# A minibinder for a bacterial YqgF/RNase H-like domain

The surface that this binder covers is built mainly from two helical stretches of its target, a bacterial YqgF/RNase H-like domain-containing protein. Alanine and leucine side chains lie there among histidine, arginine and glutamate, with a strand and loops completing the site. The binder is a helical miniprotein of 94 residues.

Target sequence: MSDNPKKWILAIDPGSDKVGFAVVNYDLSHGEMGIVYLAELHRMFKRLCEVPVETAPQAVVIGNGTAAAIVCRLYNALELELPVRFAEEKNTTYKARARYFADNPPTGFWRLVPIGLQLPARPVDDYAAWLIGEKYLVENKLVEPAQ

Starting binder sequence: MKEVEERFKELLEKYGEKEGDEYVSTPEDLHKIFSEAFEEFLDEPKADLLIKIYDRIVDNNDINSPYGKRIYVSFADDIIEVIEDFEEEEKENQ

Structure prediction before any mutation:
């Protein structure tokens, strides 16, 4: 009954404490995304990557920040077979903030305050991971429009 | 694996409080302990060992409980025993 599964990548915003992750579809939309502690990272990798090949991501894409090596080591210790790729993570923080507010618009009094004067209610590492995945797909000419 | 054992003793003293035969910590401090450990021990066998220790502690505690903000770590059961089991498995695979 299901159509052909969408191609997707698992995008990672690496960190030494908290790690952002995002399911990024080839049409640049996102599926599940979130923030996990580094100590929980192996559980997230197993949940999303130890799946039948037809449902697995095409790659794990890691932002090339300073903590990328730790994330890569943890992934390799799990002996999973998906390819690991790297992407530049320049200017992702302020763009992630903007996407957060698009999904979580201010309410009440805060609708009167310019977005530039507001802070997200939480970290936005998941939105940063989404941007990393987008950058990878765009730069590698892998984008497949929806429909 | 003696270096992992000794380092965990230091980390548990740094971030936790000894209460009898156990160390008492929090989920937040447990994550700090393991962040420091993963950063220090980057080779794949030690990363695998650290994953096993983390899972043992989590399995023995409910870190997501609305009532449980305290993590109890038995050095003998959660650290030493896991290290010993890991080393025995490595010998059997040689």
């Amino acid at each position: 009954m299901s159509d052909n599964p969408k191609k997707w990548i698992l995008a990672i915003d690496p960190g030494s404490d908290k790690v952002g992750f995002a399911v990024v579809n080839y049409d640049l939309s996102h599926g599940e995304m979130g923030i996990v502690y580094l100590a929980e990272l192996h559980r997230m990798f197993k949940r999303l990557c130890e799946v039948p090949v037809e449902t697995a991501p095409q790659a794990v894409v890691i932002g090339n920040g300073t903590a990328a090596a730790i994330v890569c080591r943890l992934y390799n210790a799990l002996e999973l077979e998906l390819p690991v790729r790297f992407a530049e993570e320049k200017n992702t923080t302020y763009k992630a903030r903007a996407r957060y507010f698009a999904d979580n618009p201010p309410t009440g009094f805060w609708r009167l305050v310019p977005i530039g004067l507001q802070l997200p209610a939480r970290p936005v590492d998941d939105y940063a991971a989404w941007l990393i995945g987008e950058k990878y797909l765009v730069e590698n000419k892998l984008v497949e429009p929806a429909q | 694996m003696k270096e992992v054992e000794e380092r965990f003793k230091e980390l548990l003293e740094k971030y936790g409080e000894k209460e009898g035969d156990e160390y008492v910590s929090t989920p937040e401090d447990l994550h700090k302990i393991f962040s420091e450990a993963f950063e220090e021990f980057l080779d794949e066998p030690k990363a695998d060992l650290l994953i096993k220790i983390y899972d043992r502690i989590v399995d023995n505690n409910d870190i997501n409980s609305p009532y449980g903000k305290r993590i109890y770590v038995s050095f003998a059961d959660d650290i030493i025993e896991v290290i010993e089991d890991f080393e025995e498995e490595e010998k059997e695979n040689q």

Every structure here is a model, and each effect on binding is calculated rather than measured.

In the starting complex, binder helices 2 and 3 face the target. Helix 2 reaches target S16, Y37, L38, A39 and L74, while helix 3 meets target A39, E40, H42, R43, L74 and N76. Each mutant is made from the reference, the best design so far, and compared with it. The starting design is the first reference.

## The aromatic side chains of helix 2

The first mutant, H31W in binder helix 2, is predicted to weaken binding greatly. Binder H31 rests against Y37 on the target strand, but with tryptophan in its place the binder cannot be positioned reliably. The double ring may be too bulky for this spot, although there are no dependable new contacts to confirm that. H31 stays.

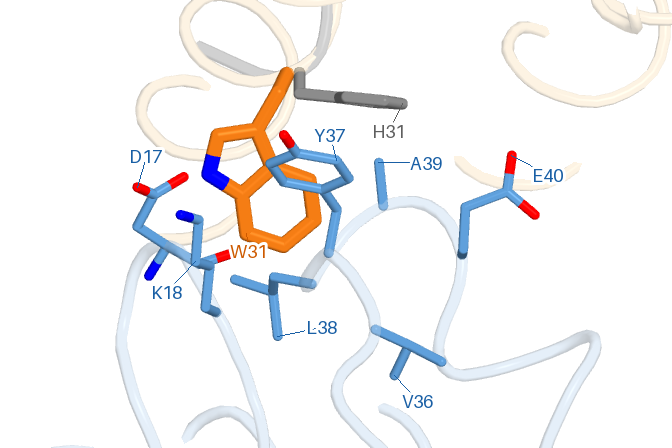
H31W laid onto the reference pose near target Y37, L38, A39 and E40, with the old side chain gray, the new one orange and target residues blue. Each close-up shows one of several predicted models, with close polar atoms joined by dashes; the text counts only contacts that most of the models share.

With F34V, one turn along the same helix, the modelled interaction gets weaker. The phenylalanine lies against target A39, and the valine mutant again has no trustworthy placement. Valine is shorter and less favorable in a helix, so lost reach and a less stable helix are both possible causes. The starting design remains the reference.

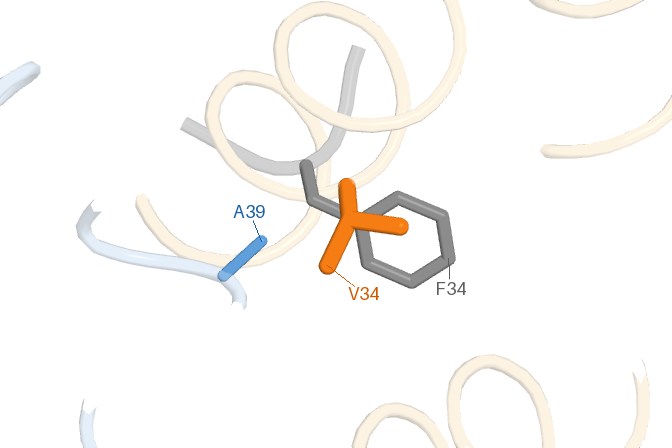
The F34V substitution beside target A39.

## Around the turn between helices 2 and 3

The next mutant combines E39I in helix 2 with D48K in helix 3, and it is expected to be a much stronger binder. Binder E39 only grazes target I70, and the isoleucine likewise makes light contact, with target S16 and I70. Binder D48 scarcely reaches target A77, whereas the longer lysine lies against it and forms a salt bridge with target E79. Nearby packing shifts as well: binder F38 trades target L38 for A39, binder L42 gains target I70, and binder I51 loses target L74.

Both substitutions remove a negative charge, one beside a hydrophobic residue and the other near a glutamate. Either could help, and their contributions cannot be separated here. The double mutant becomes the reference.

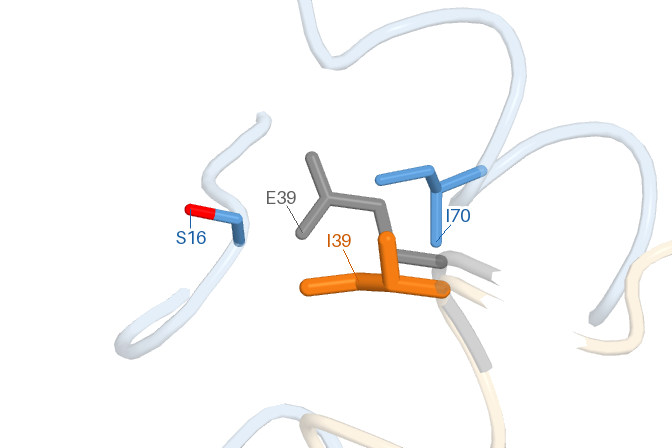
The E39I substitution with target S16 and I70.

Changing the new lysine to glutamine, K48Q, leaves predicted binding about the same. Glutamine still lies against target A77 and replaces the salt bridge with hydrogen bonds to target E79 and the A77 backbone, while binder L42 loses its contact with target I70. A positive charge therefore seems unnecessary at this position, provided that a polar side chain can reach the same partners. The reference keeps K48.

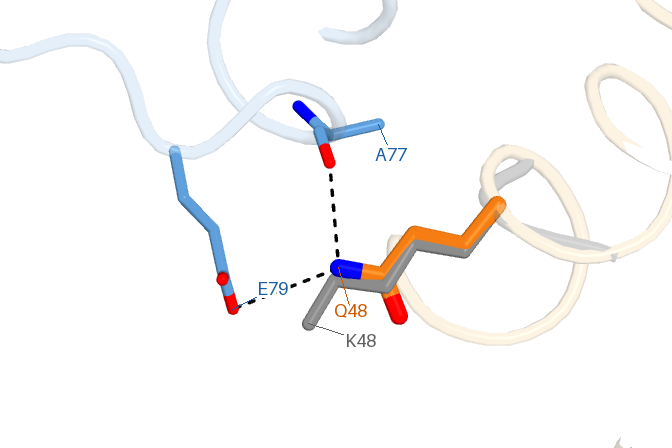
The K48Q substitution with target A77 and E79.

At the neighboring position in helix 3, A47V is predicted to strengthen binding. Alanine only brushes target L74 and A77, but valine sits snugly against both. Binder I51 also regains target L74, although binder L42 lets go of target I70. The extra methyl groups probably fill a gap over this nonpolar patch, burying surface without leaving any polar group short of a partner. V47 is carried forward.

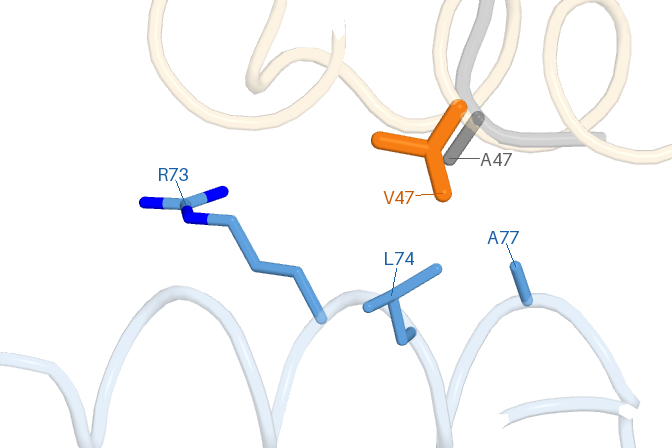
The A47V substitution with target R73, L74 and A77.

The modelled interaction is essentially unchanged by E40T, in binder helix 2. Neither glutamate nor threonine makes a lasting contact with the target, which probably explains why removing this charge matters so little. The substitution is not kept.

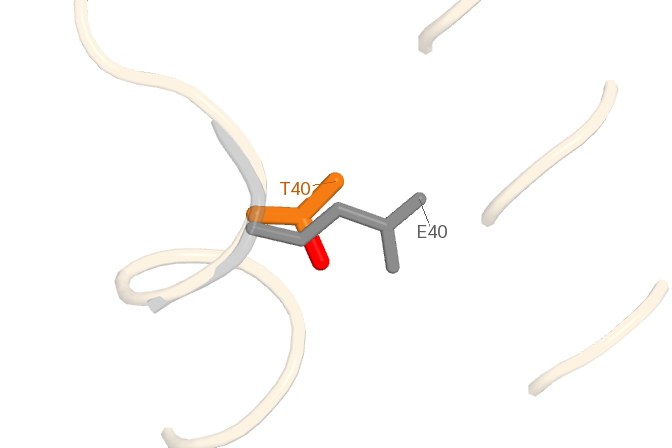
The binder substitution E40T, with no target residue close enough to be drawn.

## The middle of the binding face and the scaffold

A mutant carrying F38Y in helix 2 and D55K in helix 3 is expected to be a weaker binder. In the reference, binder F38 nestles against target A39 and L74, while binder D55 makes a hydrogen bond to target H42 and a salt bridge with target R43. The mutant docks differently, with Y38 against target G108 and F109, and K55 just reaching target L117.

Lysine would bring a positive charge up to the target arginine, and tyrosine would push a hydroxyl into a nonpolar contact. Either might disfavor the original arrangement. Neither substitution is retained.

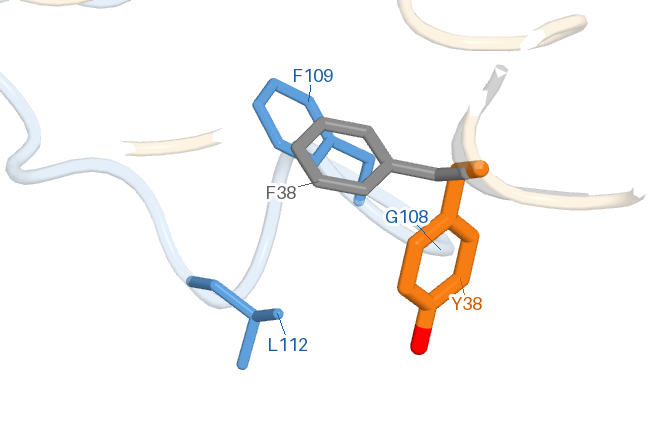
F38Y with target G108, F109 and L112, the reference binder laid onto the mutant's pose.

The substitution F8L, in binder helix 1, makes the modelled interaction stronger. Neither side chain has a persistent contact with the target, and the differences appear in helix 2 instead. Binder S35 and I39 both come to rest against target L38, and S35 gains a hydrogen bond to the backbone of target A39. The smaller leucine may let the binder's helices settle differently, but the contacts do not reveal how the effect is transmitted. L8 joins the reference.

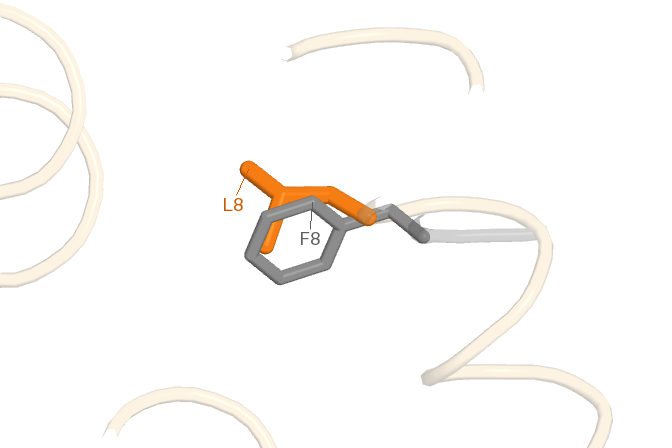
The F8L substitution, with no target residue near enough to show.

## Along helix 2 and its adjoining loop

Pairing H31Y in helix 2 with L42Q in the following loop has little effect on predicted binding. The tyrosine keeps the contact with target Y37 and extends to target A39 and E40. The glutamine lies against target R73, as leucine does in the current reference, and binder E44 loses its contact with target A77. Each substitution may be harmless, or their effects may cancel. In this pairing at least, position 31 accommodates another single ring, in contrast to the earlier tryptophan. The reference is unchanged.

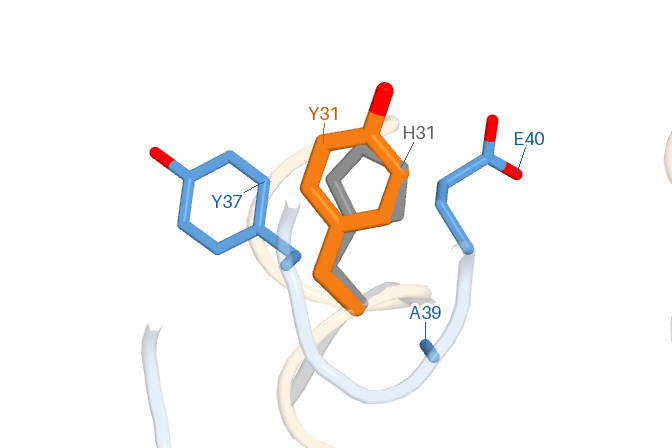
The H31Y substitution with target Y37, A39 and E40.

In the same region, the mutant with I39H and L42Y is expected to bind about as well as the reference. Histidine preserves the isoleucine's contacts with target S16 and L38, adds target I70, and forms a hydrogen bond to the S16 backbone. Tyrosine takes over the contact with target R73.

Elsewhere, binder H31 gains target A39 and E40, and binder E44 loses target A77. Binder S35 leaves target L38 and moves its hydrogen bond from the backbone of target A39 to that of S16. The gains and losses appear to balance, and the reference keeps I39 and L42.

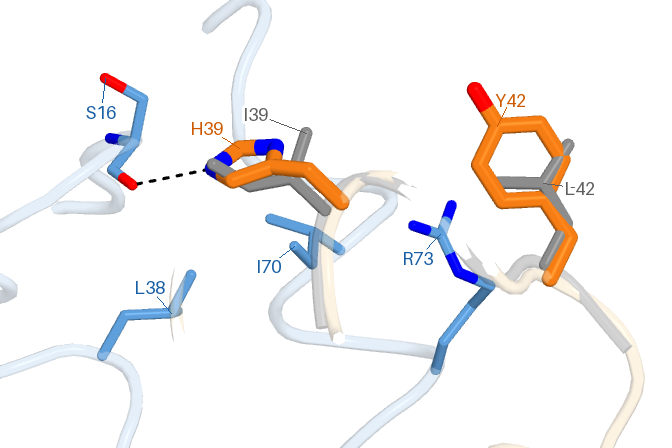
The I39H and L42Y substitutions with target S16, L38, I70 and R73.

## Opposite target H42 and R43

In helix 3, Y54E is predicted to weaken binding. The tyrosine spreads across target A39, E40, H42 and R43 and forms a hydrogen bond with E40. Glutamate keeps contact with target H42, hydrogen-bonds to it and makes a salt bridge with target R43, but it no longer covers A39 or E40. Binder H31 picks up packing and a hydrogen bond with target E40, while binder D59 loses its own bridge to R43.

The new salt bridge thus seems merely to replace an existing one, at the cost of a broad aromatic contact. Y54 stays.

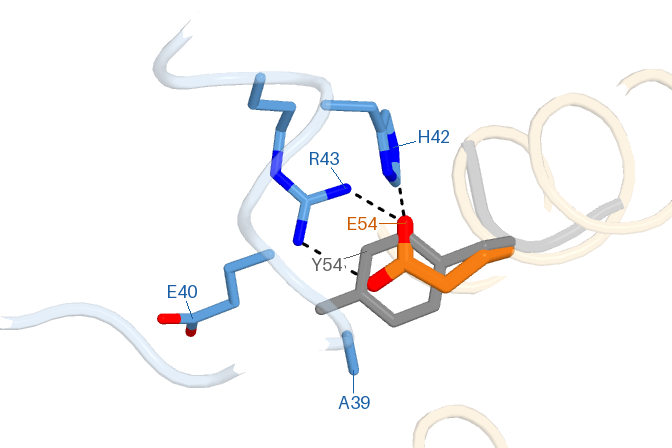
The Y54E substitution with target A39, E40, H42 and R43.

With D55Y, at the next position, the modelled interaction gets far weaker. The substitution removes the carboxylate that pairs with target H42 and R43, and no reliable bound arrangement emerges. A bulky neutral ring cannot form the salt bridge and may also crowd the site. Because this substitution is made alone, it points to D55 as important in its own right, and the aspartate is retained.

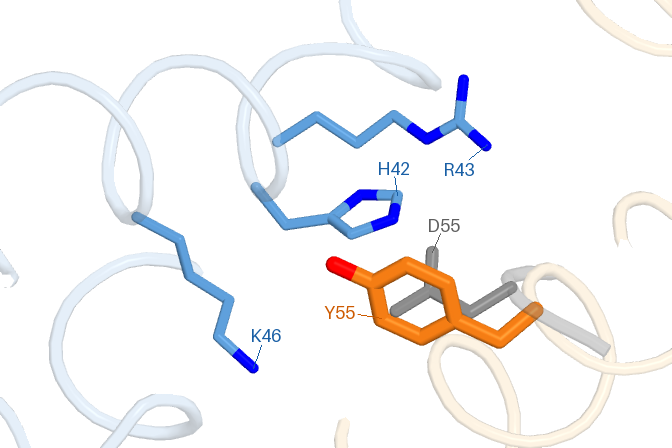
The D55Y substitution with target H42, R43 and K46.

Combining F38Y with D55L gives what is expected to be a much weaker binder. As in the mutant containing D55K, the binder relocates. Position 38 leaves target A39 and L74 for G108 and F109, and position 55 exchanges its polar bonds to target H42 and R43 for a glancing contact with L117.

Lysine, tyrosine and leucine all lack the aspartate's negative charge, which suggests a shared cause. F38Y is not tested alone, so its part remains uncertain. The reference keeps F38 and D55.

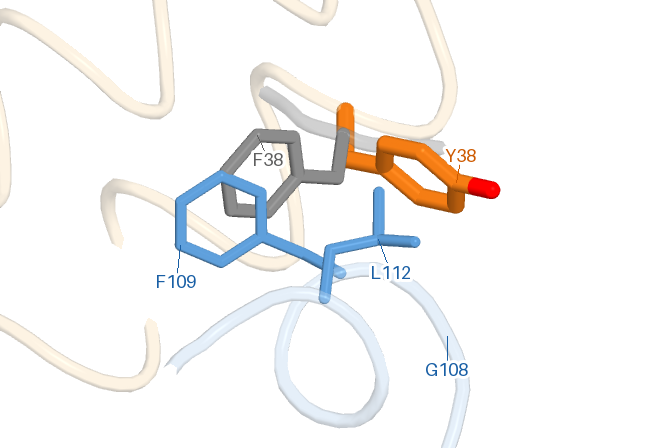
F38Y in the mutant that also carries D55L, with target G108, F109 and L112 and the reference binder laid onto the mutant's pose.

## Along the target helix from I70 to L78

The helix 3 substitution I51F makes no appreciable difference to predicted binding. Phenylalanine holds the isoleucine's contacts with target H42 and L74 and reaches on to A77 and L78, and the backbone of binder F41 gains a hydrogen bond to target R73. However, binder V47 loses target L74. The larger ring may be redistributing the packing on a patch that is already well covered. I51 remains in the reference.

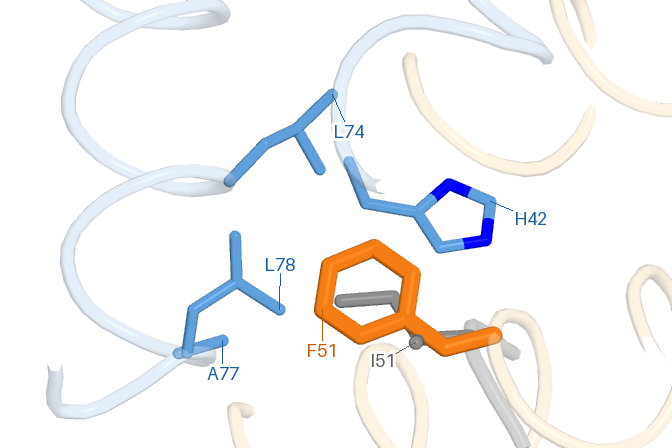
The I51F substitution with target H42, L74, A77 and L78.

With I39V in helix 2, the modelled interaction stays about level. Valine keeps target S16, touches target I70 in place of L38, and forms a hydrogen bond through its backbone to target R73. Binder F38 takes up the contact with target L38, which may compensate for the shorter side chain. The substitution is not carried forward.

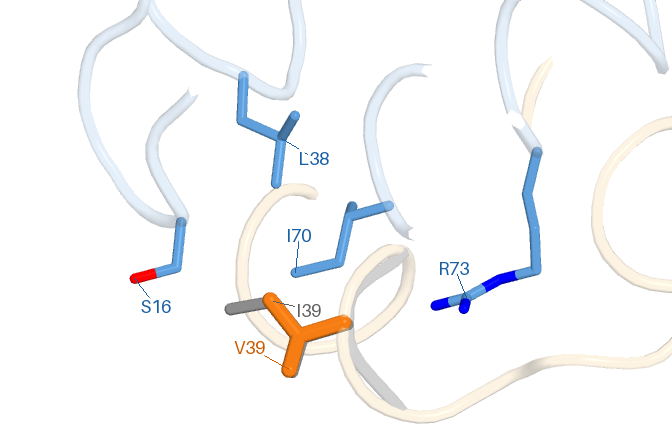
The I39V substitution with target S16, L38, I70 and R73.

## The interface as a whole

The best design of the series carries F8L, E39I, A47V and D48K. It is predicted to bind far more strongly than the starting design, and its interface is modelled with confidence.

Final binder sequence: MKEVEERLKELLEKYGEKEGDEYVSTPEDLHKIFSEAFIEFLDEPKVKLLIKIYDRIVDNNDINSPYGKRIYVSFADDIIEVIEDFEEEEKENQ

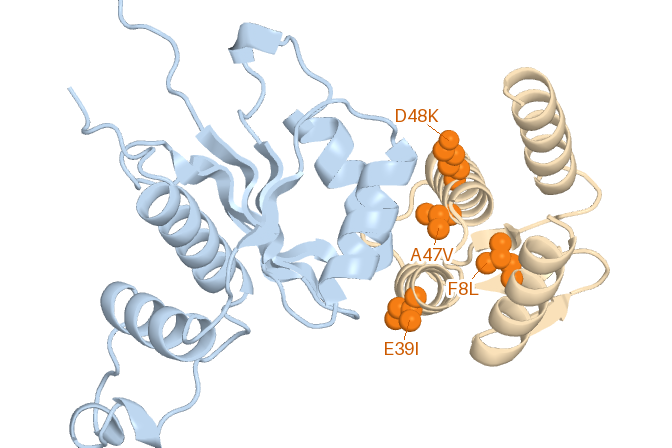
The whole final complex, with the target pale blue, the binder pale orange and the side chains that differ from the start as orange spheres.

The predictions favor a binder that meets target H42 and R43 with an aromatic ring and nearby acids. Binder Y54 supplies the broad contact, and D55 and D59 pair with the arginine. Over target L74 and A77, they favor nonpolar side chains large enough to make close contact: valine at binder position 47 and isoleucine or phenylalanine at 51, alongside F38. Near target E79, position 48 is about equally well served by lysine or glutamine.

On binder helix 2, the models favor a single ring at position 31, against target Y37, and phenylalanine over valine at 34. Position 39 and loop position 42 accept several uncharged side chains, and away from the interface leucine is preferred to phenylalanine at position 8. The changes to avoid, by these predictions, are tryptophan at 31, glutamate in place of Y54, and a positive or hydrophobic residue in place of D55. Tyrosine at 38 and the original pair of acids at 39 and 48 also call for caution, although their individual effects are unresolved.